Biochemist: What are the two sequences?

Structural biologist: The target is a gammaproteobacterial acylphosphatase: MDEKLNSSNKPIIVRRFIVSGKVQGVFFRTSTREQALSRNLSGYAKNLHSGQVEVLAQGDPELIEELFQWLHLGPKLARVDSVIEVGAGCELELEGFKIF

The starting design is a 93-residue minibinder: SNEEEEIKILKEIFEELAEELMKKLDELEKEGGYEDENFKEFAEIIEELKSIARIYKEIEEDEANEAALEDMRYGLEEAIRVVRKLYKKLKNQ

Biochemist: And the site?

Structural biologist: On the target, it spans the Gly25 to Phe27 loop, the helix from Phe28 to Glu34, the Pro75 to Leu77 loop, and strand residues Lys22 and Lys98 to Phe100. The binder meets it with helices 2 and 3 and the loop between them. Every structure and binding effect here is a prediction, not a measurement.

Biochemist: Taking each mutant against the best design so far, what does D71A do?

Structural biologist: It is computed to be strongly unfavorable. Asp71, in binder helix 3, forms a salt bridge with target Arg29, hydrogen bonds to the side chain and backbone of Thr30, and rests against Phe27. Alanine can make none of those polar bonds, and no reliable binding pose emerges, suggesting that the carboxylate anchors the interface.

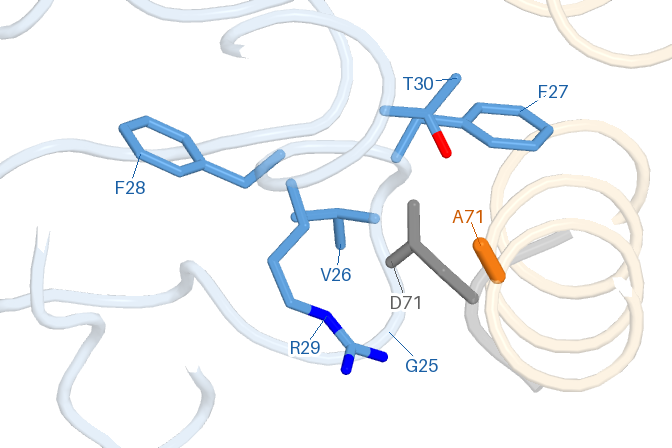
D71A overlaid on the earlier pose near target Phe27, Arg29 and Thr30, with the old side chain gray, the new one orange and target residues blue. Here and below, any dashes link polar atoms that lie close in one sampled model; the text goes by what most predictions agree on, which may be fewer bonds.

Biochemist: How about E70P/M72F?

Structural biologist: That pair is computed to be highly unfavorable. In helix 3, Glu70 pairs with target Arg29 and Met72 touches target Phe27, but the mutant has no dependable pose. Proline may disrupt the helix, or the rigid phenyl ring may fit poorly; the two effects cannot be separated.

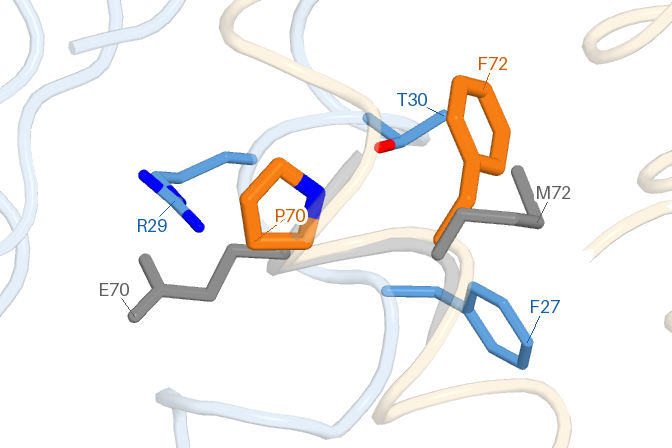
E70P/M72F with target Phe27, Arg29 and Thr30.

Biochemist: And E70D?

Structural biologist: It is computed to be about neutral. The shorter aspartate keeps the charge but hardly reaches target Arg29, so this salt bridge appears dispensable, unlike the polar network around binder Asp71.

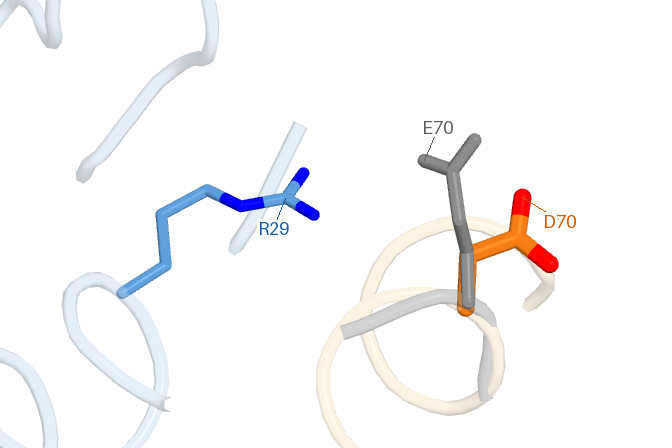
E70D beside target Arg29.

Biochemist: What happens with L49F?

Structural biologist: The substitution is computed to be unfavorable. Leu49, in helix 2, lies against target Phe27 and Leu77, whereas phenylalanine keeps no consistent target contact. Both are hydrophobic, so the larger, flat ring probably has the wrong shape for this space.

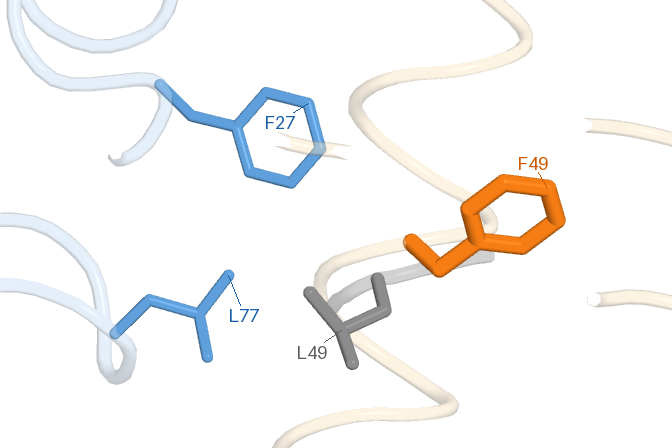
L49F with target Phe27 and Leu77.

Biochemist: What about E44D/Y74D?

Structural biologist: Together they are computed to be favorable, and the mutant becomes the best design so far. In helix 2, position 44 gives up its salt bridge to target Lys76 and only grazes it. In helix 3, Tyr74 lies against target Gly25, which aspartate scarcely touches. Both contacts diminish, so they do not explain the gain.

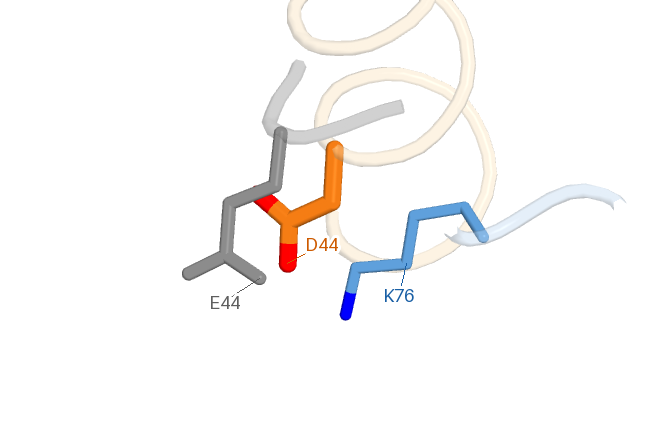
E44D beside target Lys76.

Biochemist: With those carried forward, what does I45L do?

Structural biologist: It is computed to be favorable and is kept. Ile45, in helix 2, only brushes target Lys76, while leucine packs against target Leu77. Binder Phe14 and Asp71 gain packing and a backbone hydrogen bond, respectively, with target Phe27, though binder Leu49 and Leu76 lose their hydrophobic contacts. Leucine branches farther from the backbone and suits helices better, which may help the interface settle.

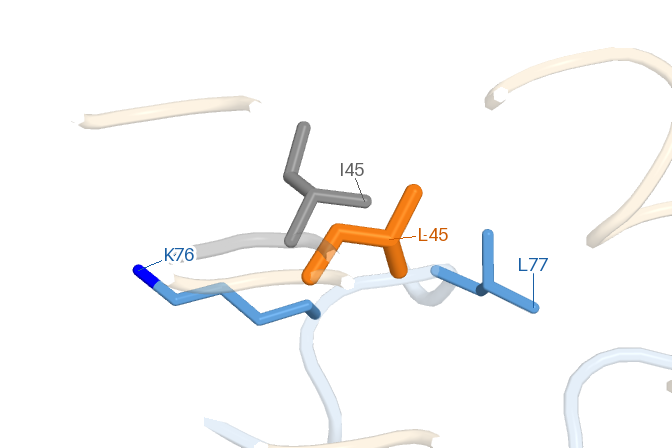
I45L with target Lys76 and Leu77.

Biochemist: And E48D/S51T/I52L?

Structural biologist: This helix 2 trio is computed to be unfavorable. Asp48 retains glutamate's packing and backbone hydrogen bond with target Lys76 but no longer reaches Pro75. Position 51 has no lasting target contact either way, and Leu52 touches target Phe27 as isoleucine does. Contacts shift elsewhere too, with binder Leu45 leaving target Leu77. Shortening residue 48 could be the cost, but no substitution is isolated.

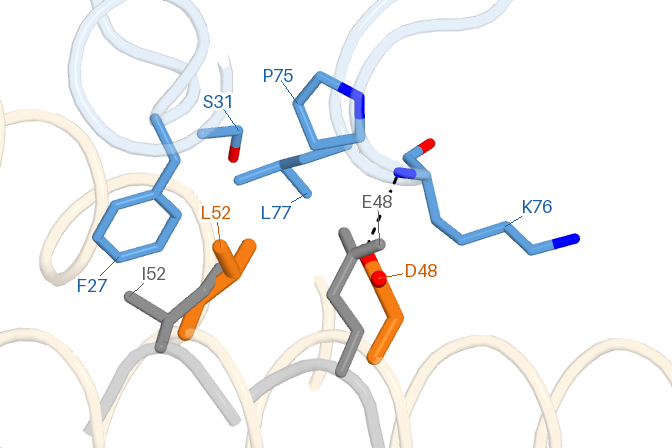
E48D and I52L with target Phe27, Ser31 and Pro75 to Leu77.

Biochemist: What about E3L/F42Y/I52L?

Structural biologist: This combination is computed to be favorable, giving a new best design so far. Position 3 in helix 1 and position 42 in helix 2 make no regular target contact before or after. Leu52 now touches target Ser31 as well as Phe27. Binder Leu49 regains target Phe27 and Leu77, Leu45 moves from target Leu77 to Lys76, and binder Phe14 and Tyr56 leave Phe27. The repacking may help, but I52L also appears in the preceding mutant, so it cannot take the credit alone.

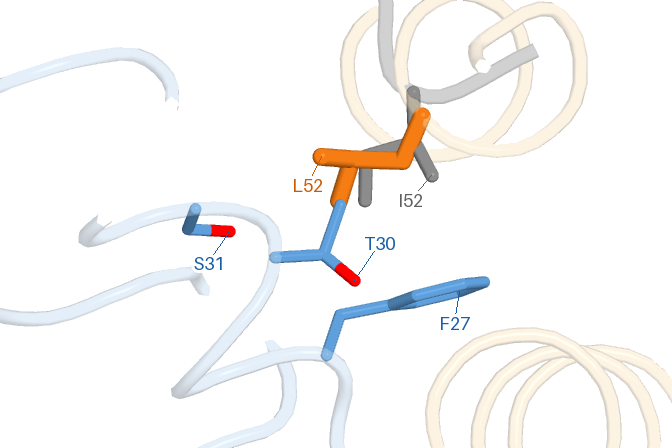
I52L with target Phe27, Thr30 and Ser31.

Biochemist: What if D44E puts the glutamate back?

Structural biologist: The reversal is computed to be essentially neutral, so Asp44 stays. Glutamate restores the salt bridge to target Lys76, which aspartate hardly touches. Competition from water may leave that ion pair worth little.

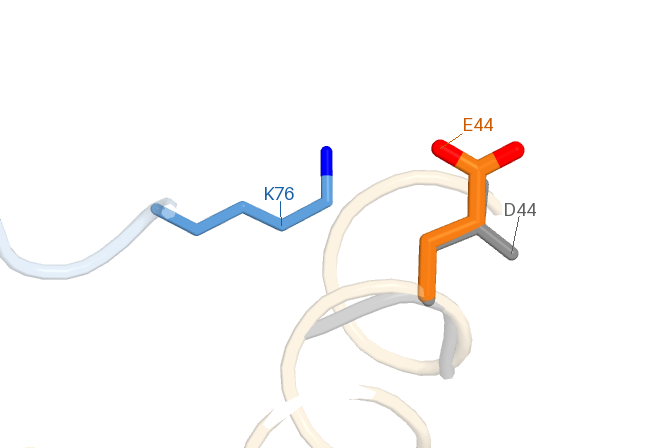
D44E beside target Lys76.

Biochemist: How does D44W/A67I/D71Y fare?

Structural biologist: It is computed to be severely unfavorable, with no trustworthy pose. Larger side chains replace Asp44 near target Lys76, Ala67 against target Ile99 and Phe100, and Asp71 at target Arg29 and Thr30. Losing the Asp71 carboxylate could be enough, given D71A, although crowding may contribute.

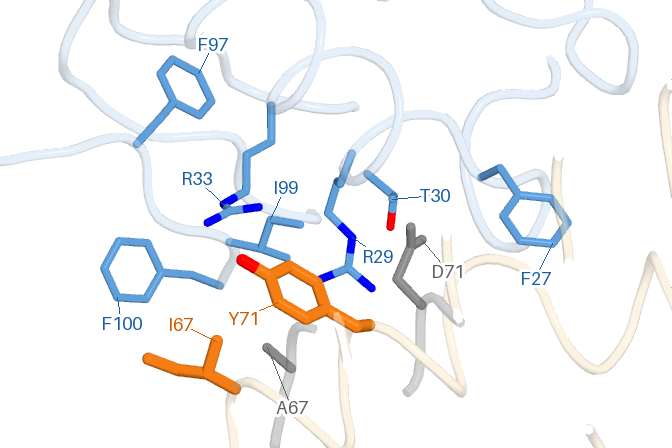
A67I and D71Y with target residues including Arg29, Thr30, Ile99 and Phe100.

Biochemist: And L49A/I55R/D74N?

Structural biologist: These are computed to be strongly unfavorable together. Alanine at 49 loses target Leu77 and barely reaches Phe27. In the binder's loop, Ile55 touches target Thr30 and Glu34; arginine gives up Thr30 but forms a salt bridge with Glu34. Asn74 lies against target Gly25, as Asp74 now does. Lost hydrophobic packing is a plausible cause, and the new ion pair does not rescue the combination.

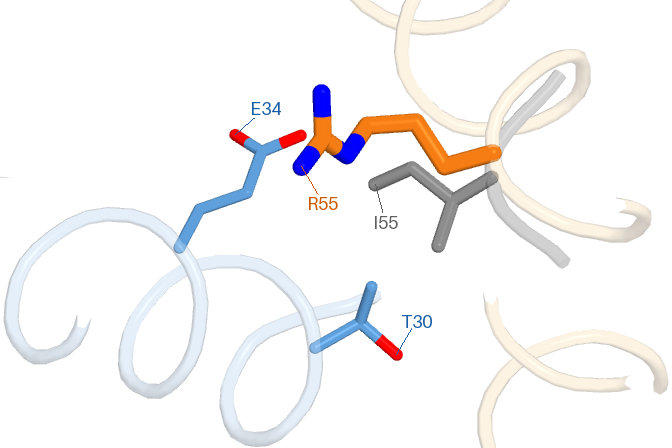
I55R with target Thr30 and Glu34.

Biochemist: What does A68Y do?

Structural biologist: Its effect is computed to be roughly neutral, and it is not kept. Ala68, in helix 3, touches target Ile99, and tyrosine adds contact with Thr30. There seems to be room for a ring, but little reward.

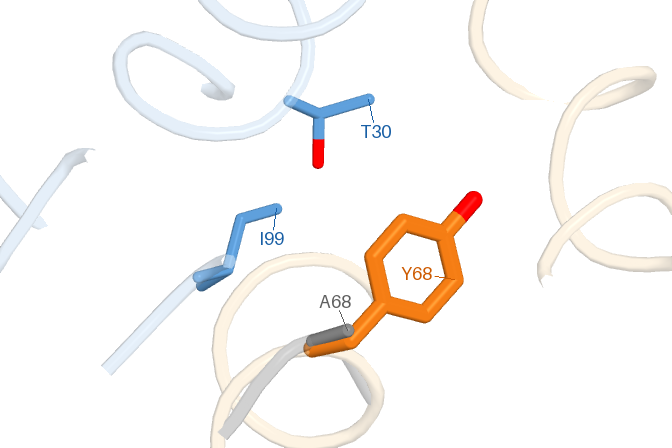
A68Y with target Thr30 and Ile99.

Biochemist: And I59M?

Structural biologist: It is computed to be neutral or nearly so, leaving Ile59 in place. This loop residue has no persistent target contact, and methionine only skims target Arg33 and Ile99, probably too lightly to matter.

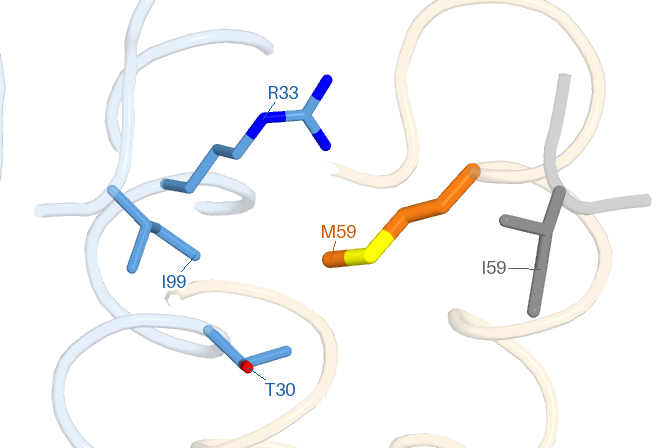
I59M near target Thr30, Arg33 and Ile99, with the old binder overlaid on the new pose.

Biochemist: What about A67S/L76F/A79M?

Structural biologist: This helix 3 set is computed to be very unfavorable. Ser67 still meets target Ile99 and Phe100, binder Phe76 still meets target Phe27, and Met79 packs against target Phe27 and Leu77, which alanine only grazes. However, binder Glu48 loses target Pro75 and its hydrogen bond to the Lys76 backbone, and binder Leu49 loses Phe27. The added bulk may displace helix 2, though serine's polarity could also cost something.

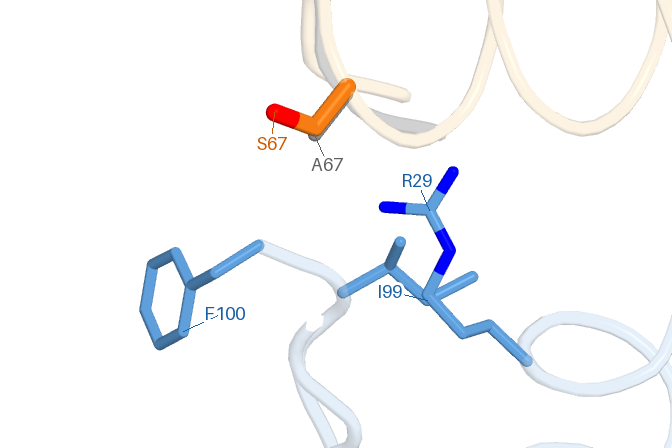
A67S with target Arg29, Ile99 and Phe100.

Biochemist: How about E31K/A68Y?

Structural biologist: The pair is computed to be about neutral and is set aside. Binder position 31, in helix 1, has no stable target contact with either charge. Tyr68 touches target Ile99 just as alanine does, again suggesting a tolerant position.

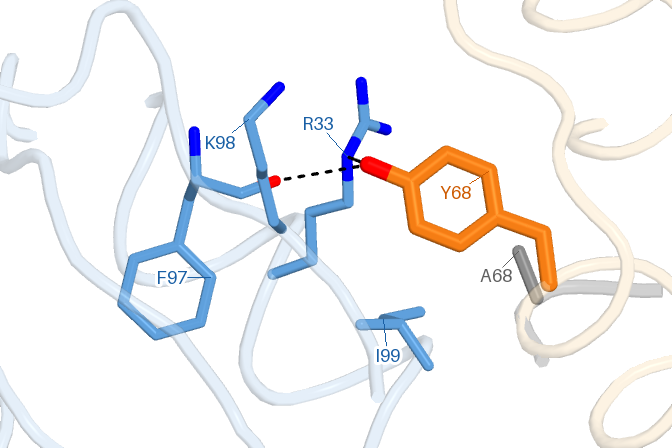
A68Y with target Arg33 and Phe97 to Ile99.

Biochemist: And L45D/G75V?

Structural biologist: They are computed to be highly unfavorable, and no credible pose remains. Leu45 packs against target Lys76, while Gly75, in helix 3, lightly touches target Gly25, Phe27 and Leu77. Aspartate brings charge to a hydrophobic position, and valine adds bulk where the chains may need to approach closely. Either could be responsible.

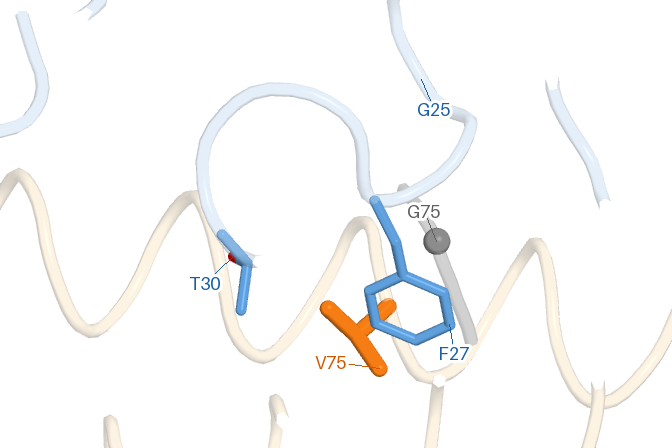
G75V overlaid on the earlier pose, with target Gly25, Phe27 and Thr30.

Biochemist: What happens with E48W/M72Y?

Structural biologist: This mutant is computed to be strongly unfavorable. Trp48 keeps target Pro75 and Lys76 and adds Phe27 and Leu77, but lacks glutamate's hydrogen bond to the Lys76 backbone. Tyr72 touches target Phe27 as methionine does, while binder Leu49 loses that contact. The missing bond or crowding around Phe27 may outweigh the added surface.

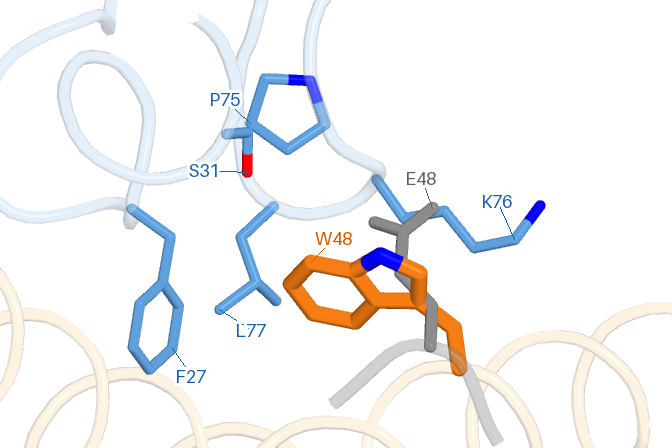
E48W with target Phe27, Ser31 and Pro75 to Leu77.

Biochemist: And L52Y?

Structural biologist: It is computed to be about neutral, so Leu52 remains. Tyrosine keeps target Phe27 and Ser31 and reaches Pro75, but binder Glu48 loses Pro75, which looks like an even trade.

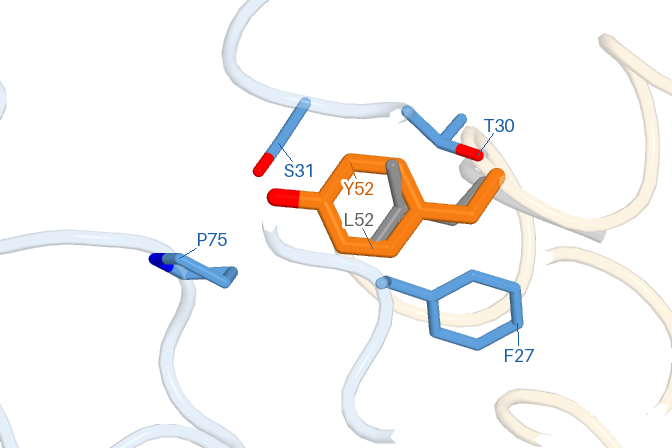
L52Y with target Phe27, Thr30, Ser31 and Pro75.

Biochemist: Which design comes out best overall?

Structural biologist: The one carrying E3L/F42Y/E44D/I45L/I52L/Y74D. It is computed to be far more favorable than the start, and its modelled interface is confident.

Its sequence is: SNLEEEIKILKEIFEELAEELMKKLDELEKEGGYEDENFKEYADLIEELKSLARIYKEIEEDEANEAALEDMRDGLEEAIRVVRKLYKKLKNQ

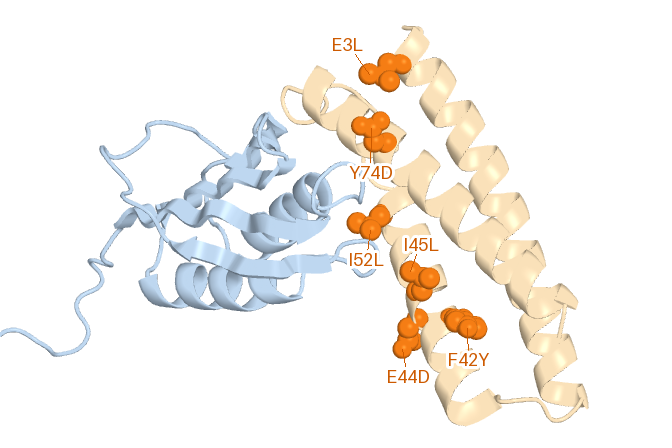
The final complex, with the target pale blue, the binder pale orange and side chains that differ from the start as orange spheres.

Biochemist: So what does this target want from a binder?

Structural biologist: The predictions favor an aspartate at binder position 71, bonded to target Arg29 and Thr30, alongside aliphatic packing around target Phe27 and the Pro75 to Leu77 loop. On the binder, that means leucine at 45 and 49, supported by Leu52, Met72 and Leu76, although 52 also accepts tyrosine. They also favor keeping Glu48, which reaches the target Lys76 backbone, and small residues at 67, 75 and 79, though that evidence comes only from combined substitutions.

Binder Asn65 bonds to the backbone of target Ile99, Glu78 pairs with target Lys22, and Val82 touches target Leu77, but their importance is untested. Binder positions 59 and 68 appear tolerant, and the salt bridges from 44 and 70 seem optional.

The predictions argue against removing the carboxylate at 71 or putting phenylalanine at 49 and, less certainly, against proline in helix 3, charge at 45, or several bulky additions around target Phe27. Extra contacts tend to bring no predicted gain when they displace existing ones.